# Mutating a nanobody against a PepSY domain-containing protein

The target, a PepSY domain-containing protein from Photobacterium: MPVPTSVFVTAFLTVMAASTHSDYSCSTQPEETWVPMDQAREHLIQRGYHIRSFRKTRSNCYKLYGFNQEGKKVDVYFNPVDLSKVKERKNG

The starting nanobody, numbered sequentially along its chain: QVQLVESGGGLVQTGGSLRLSCAASGRISSNDYIGWFRQAPGKEREFVSSIKLSNGRTFYANSVKGRFTISRDNAKNTVYLQMNSLKAEDTAVYYCAAYSVYYGDDYSEDEDEYWGQGTQVTVSS

Modelled complex:
Amino acid sequence: MPVPTSVFVTAFLTVMAASTHSDYSCSTQPEETWVPMDQAREHLIQRGYHIRSFRKTRSNCYKLYGFNQEGKKVDVYFNPVDLSKVKERKNG
Amino acid sequence: QVQLVESGGGLVQTGGSLRLSCAASGRISSNDYIGWFRQAPGKEREFVSSIKLSNGRTFYANSVKGRFTISRDNAKNTVYLQMNSLKAEDTAVYYCAAYSVYYGDDYSEDEDEYWGQGTQVTVSS
Repeated sequence: MPVPTSVFVTAFLTVMAASTHSDYSCSTQPEETWVPMDQAREHLIQRGYHIRSFRKTRSNCYKLYGFNQEGKKVDVYFNPVDLSKVKERKNG
Repeated sequence: QVQLVESGGGLVQTGGSLRLSCAASGRISSNDYIGWFRQAPGKEREFVSSIKLSNGRTFYANSVKGRFTISRDNAKNTVYLQMNSLKAEDTAVYYCAAYSVYYGDDYSEDEDEYWGQGTQVTVSS
């Protein structure tokens, strides 16, 4: 069946919402172009982060929870292609 | 179960030295790190230093690099923080913590984290 029952039940907007450009998406590049997670972790440690959690998100980000160079709590989202900061949240 | 007991805090003059000890009782089977955090009155708790138990890799906040040294006695579950060239801004309650670091998409949210009671360090000018 080319269209699942959930698509039939959810109408067109659910499909469009699932495929919409997320404002918090960090990258649209294929995962093959990303810095591998173990290398990304090491680069962020070298930048001075102390990592408590480091994971890939559903919005194509690498998310770091931990402490910055000054020892302050941070919650940061990175572009997985170049490890640039996309978003930083205070975690208090 | 892991229990952590800090010792070695006290009053010291600027430029002085102290060595903190963190004695762990029990096995640290679910944790990768033992580290030091500190909290001054009216401030948020901040990271100072940690050591990865499996390989001895060390980490330091920039404010303490070159002055503080973390080390581990492999024969004992004891971690030390040697604090040299102490400054007034180092005044805080110092806490030892044992914790794991999470990596990857399918990590279970079963995070074990243990804290000691704290030891006061006061640096007078």

All structures and binding outcomes here are computed predictions rather than measurements.

## Y to E at position 102, G to Y at position 104

Would these mutations make the binder better? Probably not; predicted binding is far worse. Both original CDR3 residues form backbone hydrogen bonds with the target strand carrying R52 and F54, and the candidate has no reliable pose. A bulky ring replacing glycine may disrupt that pairing.

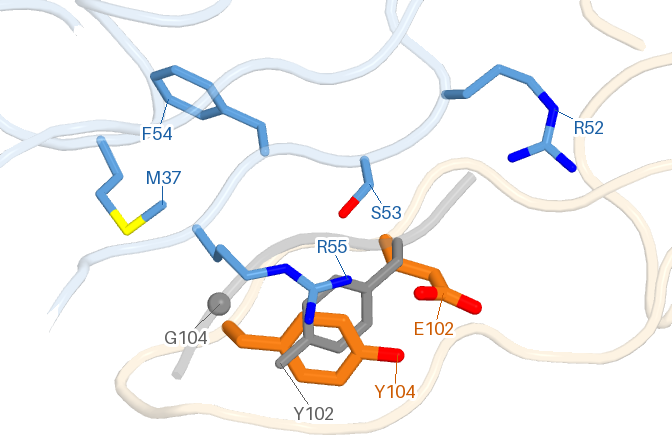
Y to E at 102 and G to Y at 104 near target R52 and F54, with old side chains gray, new ones orange and target residues blue. Dashes in these pictures mark polar contacts in a single prediction; only those that persist from model to model count as bonds in the text.

## Y to H at position 102, D to E at position 105

In which direction does this pair push predicted binding? Upward, making it the running best. H102 keeps the backbone bonds but gives up packing against target R55, while E105 only grazes the target. Binder E109 gains contact with target Y65, though the contacts offer no clear explanation.

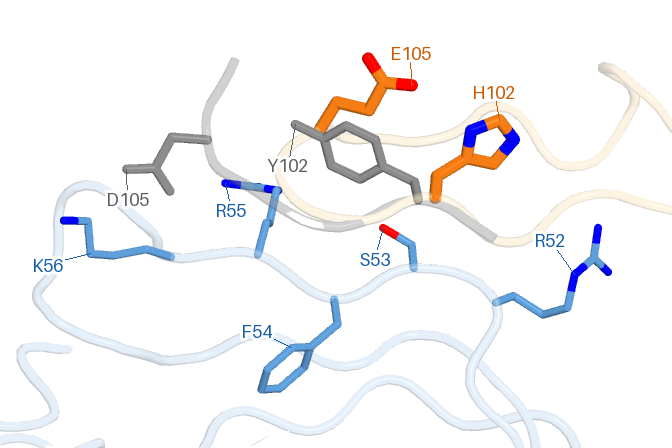
Y to H at 102 and D to E at 105, beside target R52 through K56.

## R to Y at position 57, F to M at 59, Y to F at 103, D to G at 106

Could you check whether this candidate gives the target a stronger partner? No, a far weaker one is predicted, with no dependable placement. It removes two salt bridges, from CDR2's R57 to target E42 and from CDR3's D106 to target R55, which may explain the loss.

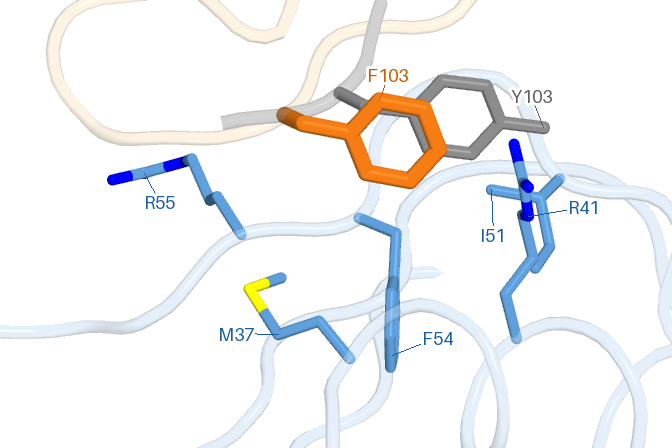
Y to F at 103, near target R41 and F54.

## S to P at position 50, F to E at 59, Y to L at 99, E to P at 105

Suppose these mutations were introduced. What would happen to binding? It would probably weaken sharply. Binder S50, F59 and Y99 all contact target H50, and replacing them plausibly strips away its hydrogen bonds and aromatic packing. No convincing complex emerges.

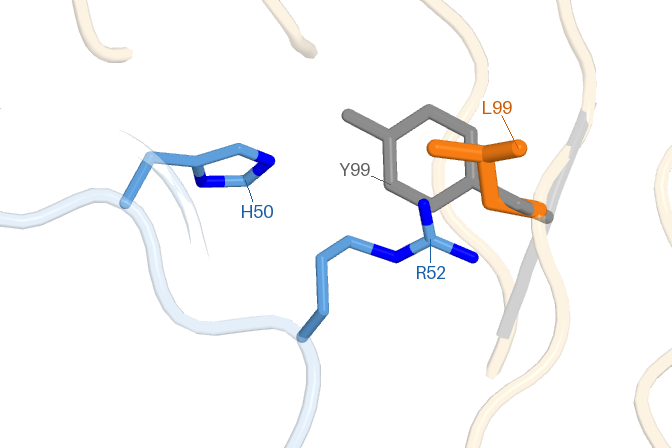
Y to L at 99 near target H50 and R52, overlaid on the earlier pose.

## R to I at position 57, H to Q at position 102

Does this pair cost us anything? Yes, much predicted binding is lost, and the pose is uncertain. Isoleucine cannot form R57's salt bridge with target E42. Glutamine could in principle keep H102's backbone bonds, but lacks its ring.

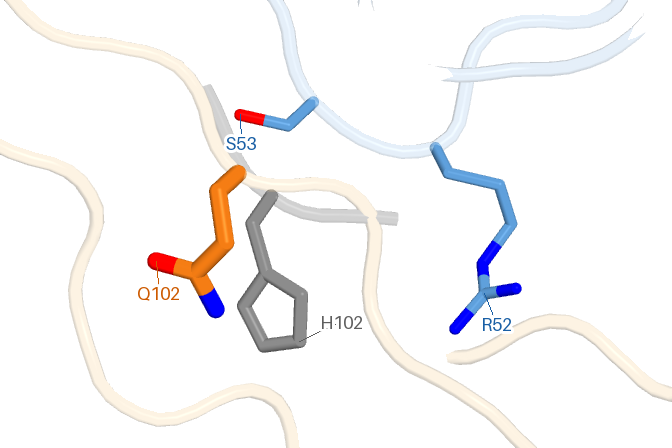
H to Q at 102, beside target R52 and S53.

## R to K at position 57, F to L at position 59

What is the call: keep, cut or indifferent? Cut; predicted binding worsens. L59 still packs against target H50, but K57 hardly reaches target E42, and binder E109 loses target Y65. Positive charge alone may not replace arginine's longer, forked side chain.

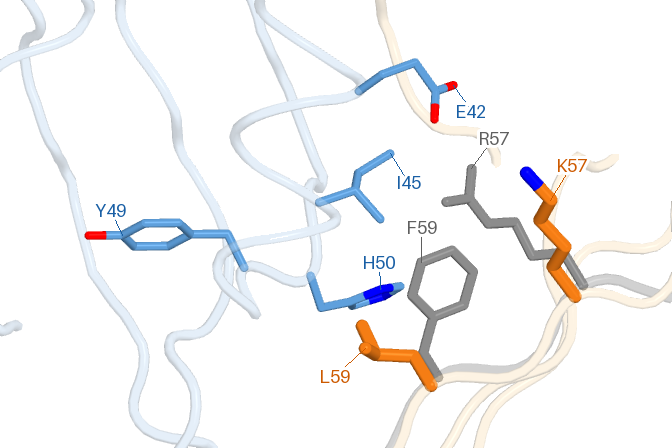
R to K at 57 and F to L at 59, near target E42 and H50.

## S to N at position 50, S to H at position 100

Would these mutations improve the binder? Probably not; it looks far worse, without a trustworthy pose. Binder S50 hydrogen-bonds to target H50, and S100 brushes target R52. Larger replacements may crowd either site.

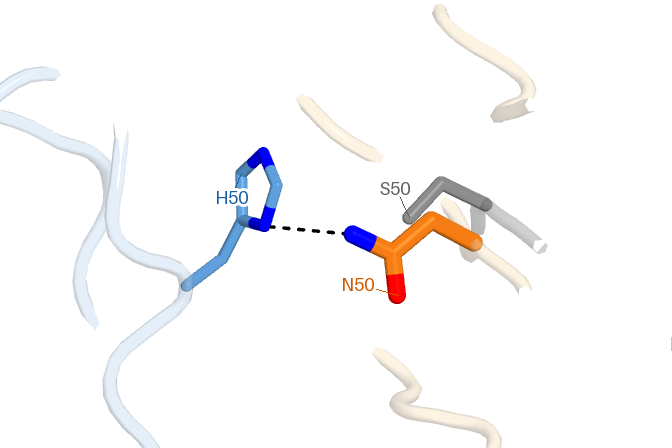
S to N at 50, beside target H50.

## H to T at position 102, G to W at position 104

Which way does this pair move predicted binding? Steeply downward. The positions that pair with the backbone of target R52 and F54 change again, and docking becomes unreliable. Branched threonine or bulky tryptophan may distort the loop.

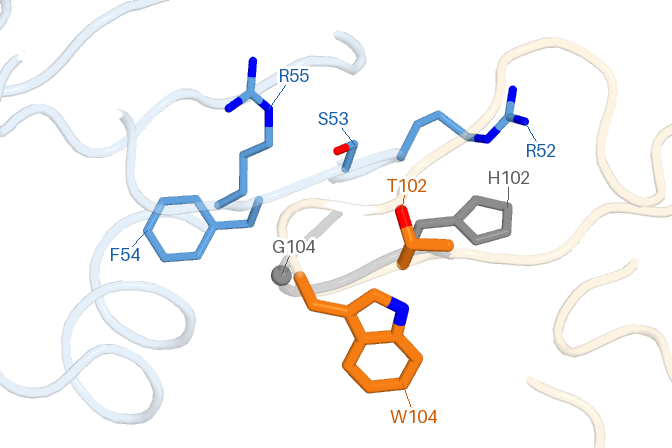
H to T at 102 and G to W at 104, along target R52 through R55.

## S to E at position 50, Y to M at position 107

Is this candidate a stronger partner than the running best? No, it is modelled as much weaker, with no settled pose. The serine that bonds to target H50 is gone, as is the CDR3 ring resting on target Y65. Either loss could matter.

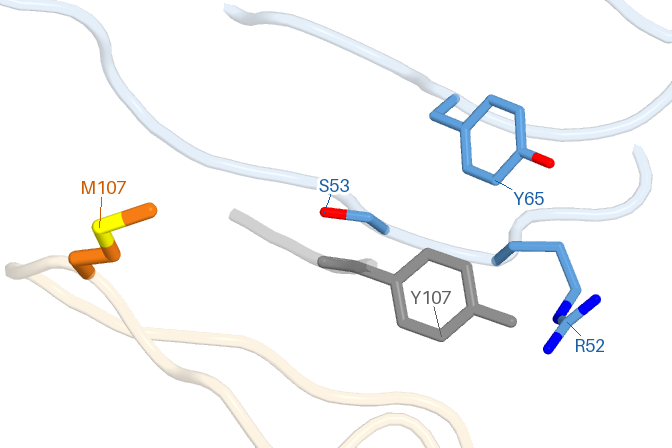
Y to M at 107 near target Y65, overlaid on the earlier pose.

## Y to D at position 33, H to P at position 102

Suppose both mutations were made. How would binding respond? It would likely fall a long way, leaving no credible complex. CDR1 loses the ring packed against target H50. Proline also lacks a backbone NH, which may break H102's pairing with the target strand.

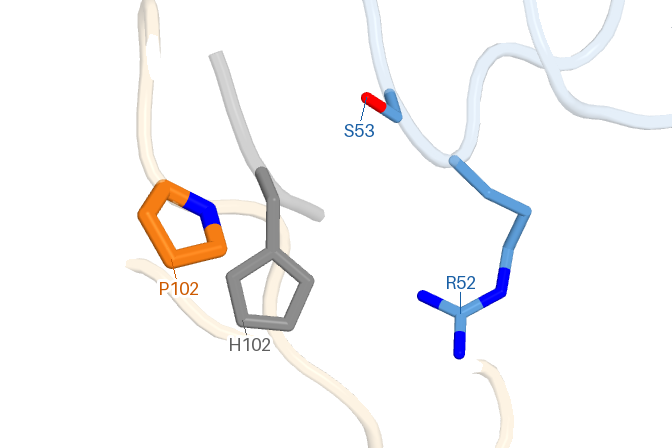
H to P at 102, beside target R52 and S53.

## V to F at position 101, G to D at position 104

Do these mutations cost any binding? No, the predicted gain is large, and this becomes the running best. V101 touches only target I51 and R52, whereas F101 also reaches R41, S53 and F54. D104 keeps the backbone bond to F54, while binder Y103 shifts toward target M37. The ring's wider coverage is a plausible cause, though the mutations arrive together.

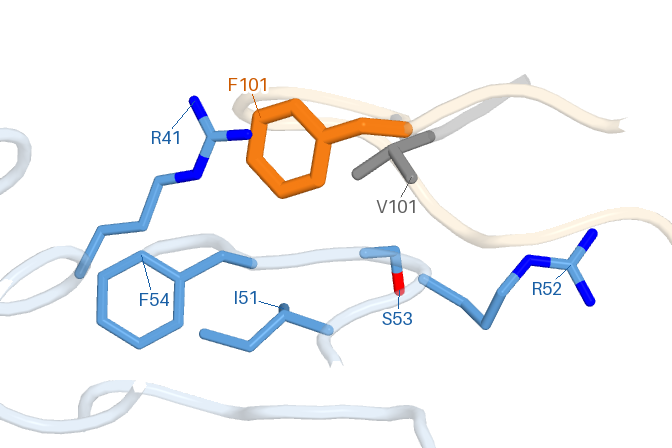
V to F at 101, against target R41 and I51 through F54.

## F to V at position 101, Y to N at position 107

Keep, cut or indifferent? Cut; predicted binding drops sharply. V101 retreats to target I51 and R52, and N107 loses tyrosine's hydrogen bond to R52 and packing on target Y65. Both rings may contribute.

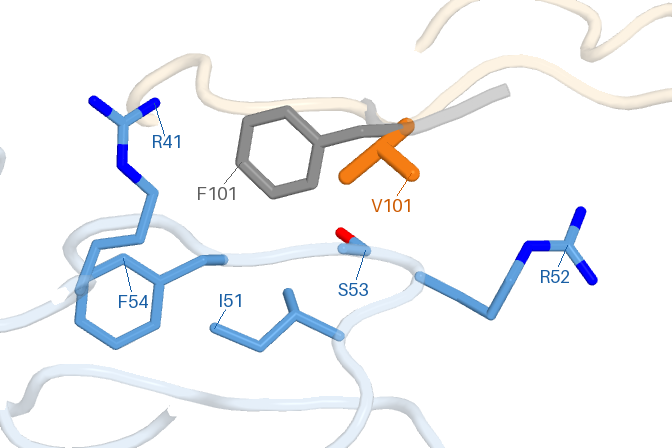
F to V at 101, near target R41 and I51 through F54.

## Y to S at position 33, R to L at 57, S to D at 100, D to N at 106

Would this set make the binder better? Probably not; it looks far worse and finds no reliable pose. Losing the salt bridges to target E42 and R55, along with packing on target H50, offers a likely explanation.

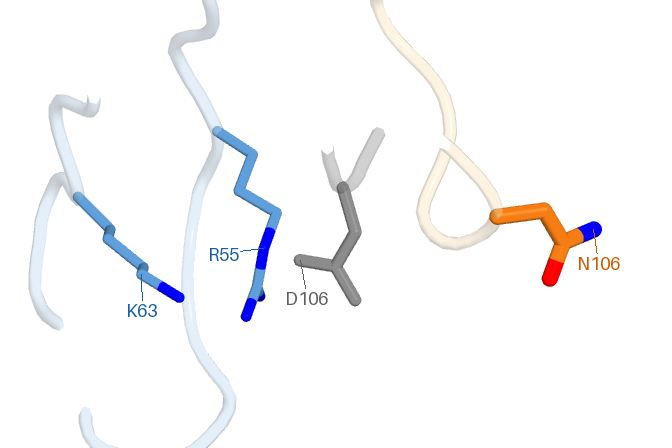
D to N at 106 near target R55 and K63, overlaid on the earlier pose.

## R to F at position 57, F to L at position 101

In which direction does this pair push predicted binding? Far downward. F57 makes no lasting contact where arginine paired with target E42. L101 covers only target I51 and R52, suggesting that leucine is too small to span this patch.

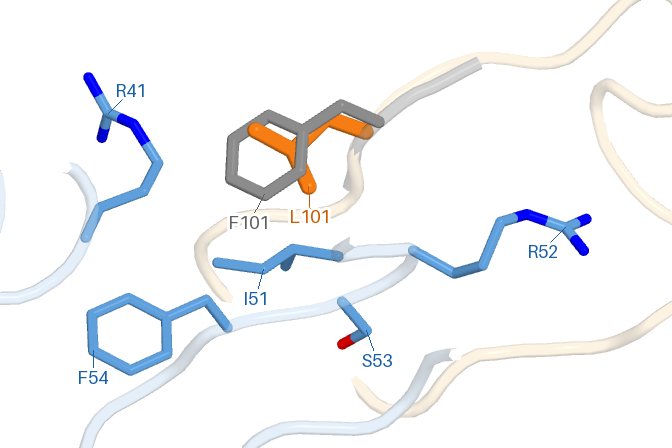
F to L at 101, near target R41 and I51 through F54.

## Y to W at position 33, R to K at 57, F to V at 59, S to A at 100

Could you check whether the target gains a stronger partner here? No, a much weaker one is expected, with an unresolved pose. Two rings contacting target H50 change size, and the arginine facing target E42 is replaced. Individual effects cannot be separated.

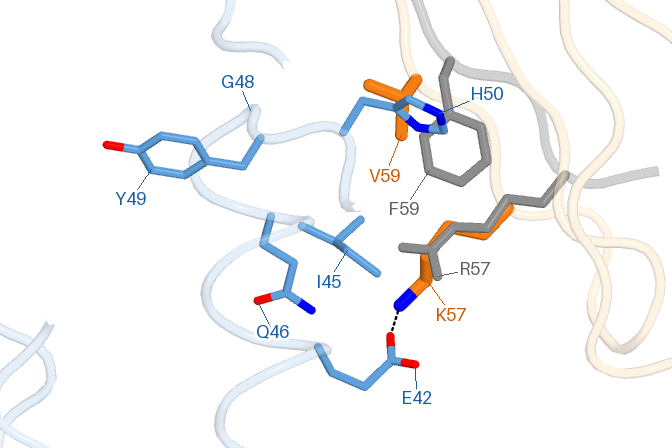
R to K at 57 and F to V at 59, near target E42, I45 and H50.

## F to L at position 59, F to D at position 101

Suppose this pair were introduced. What would binding do? It would probably weaken. L59 keeps contact with target H50 and adds G48. D101 forms a salt bridge with target R41 but retains packing only on R52. The charge pair apparently cannot make up for the lost rings.

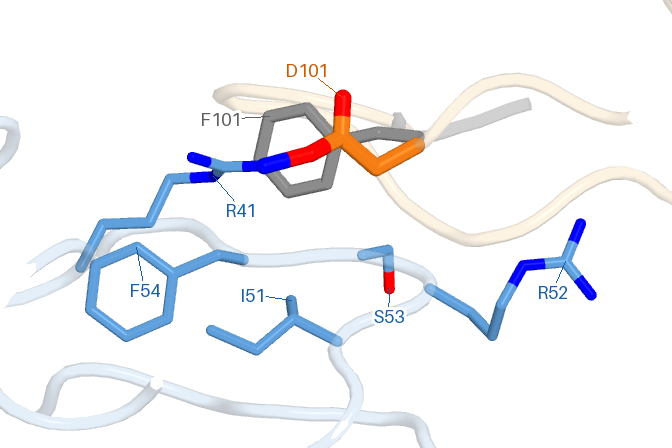
F to D at 101, near target R41 and R52.

## K to Q at position 52, S to D at 100, E to D at 105, S to P at 108

Does this set cost anything? No, predicted binding improves, giving a new running best. Q52 removes a CDR2 positive charge near target R41, which now hydrogen-bonds to binder Y33. In CDR3, D100 and D105 gain hydrogen bonds involving backbone atoms with target R52 and S53, respectively. P108 packs on target R52 and Y65, where serine made no steady contact. Less repulsion and a better-seated loop may outweigh binder D104's lost bond to target F54.

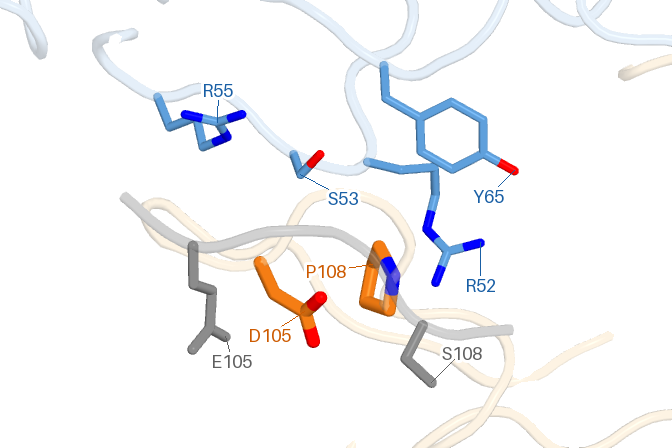
S to P at 108 and E to D at 105, near target R52, S53 and Y65.

## Y to R at position 33, F to D at position 59

What is the call on this pair? Cut; predicted binding is far worse. R33 replaces a hydrogen bond to target R41 with a likely repulsive positive charge. D59 hydrogen-bonds to target H50, but both rings that packed there are gone.

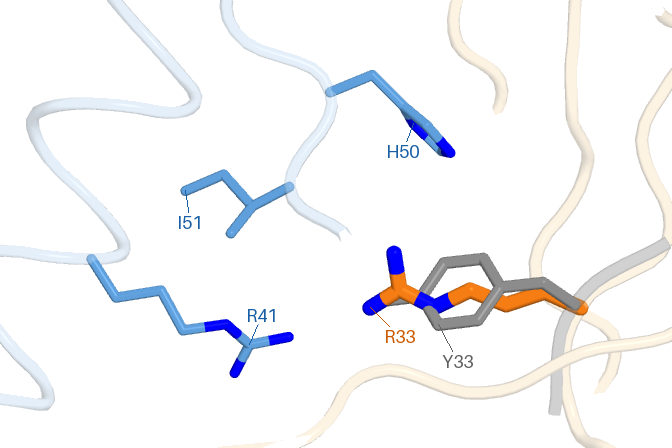
Y to R at 33, near target R41 and H50.

## D to P at position 100, F to M at 101, Y to V at 103, Y to I at 107

Would these mutations improve the binder? Probably not; it looks worse. P100 keeps the bond to target R52, but M101 covers only R41 and I51. V103 and I107 scarcely touch the target, losing the tyrosines' packing and their hydrogen bonds to target D38, K63 and D75.

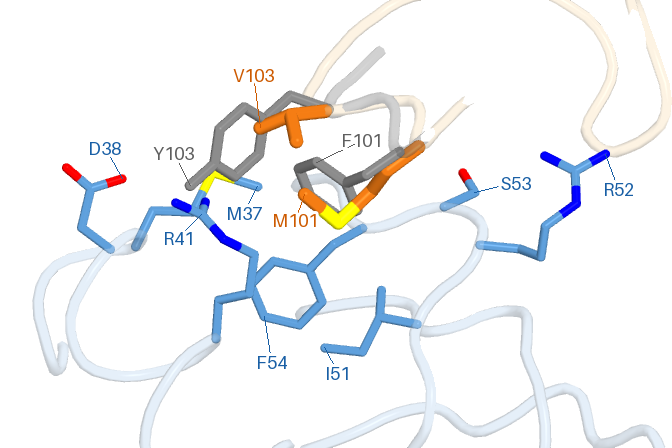
F to M at 101 and Y to V at 103, near target D38, R41 and F54.

## What this target wants

The overall best carries Q52, D100, F101, H102, D104, D105 and P108, and is predicted to bind far better than the start, with a confident interface: QVQLVESGGGLVQTGGSLRLSCAASGRISSNDYIGWFRQAPGKEREFVSSIQLSNGRTFYANSVKGRFTISRDNAKNTVYLQMNSLKAEDTAVYYCAAYDFHYDDDYPEDEDEYWGQGTQVTVSS

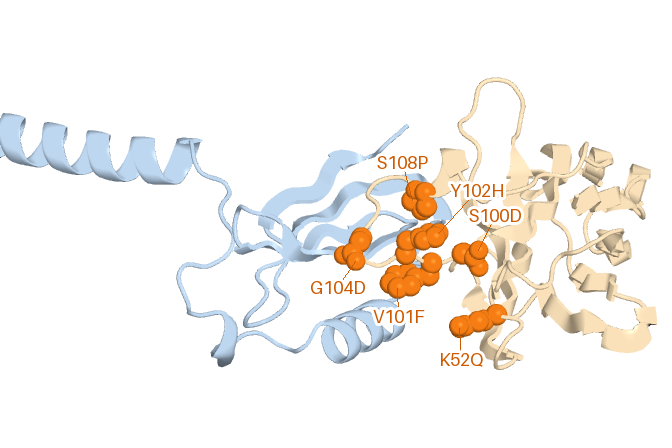
The final complex, with the target pale blue, the binder pale orange and the changed side chains as orange spheres.

The predictions favor a CDR3 that pairs with the target's R52 to F54 backbone through H102, flanked by aromatic F101 and Y103, with Y107 and P108 against target Y65. They also favor complementary charges: binder R57 for target E42, and D106, E109 and E113 for target R52, R55, K63 and K73. Target H50 suits a surround of binder rings at 33, 47, 59 and 99, with serine at 50. Framework F37 and F47 cover target F67.

Candidates fare worse in prediction when they replace R57, shrink the contacting rings, put a bulky ring at 104 or add positive charge near target R41. Because every candidate combines mutations, each single-position preference remains an inference.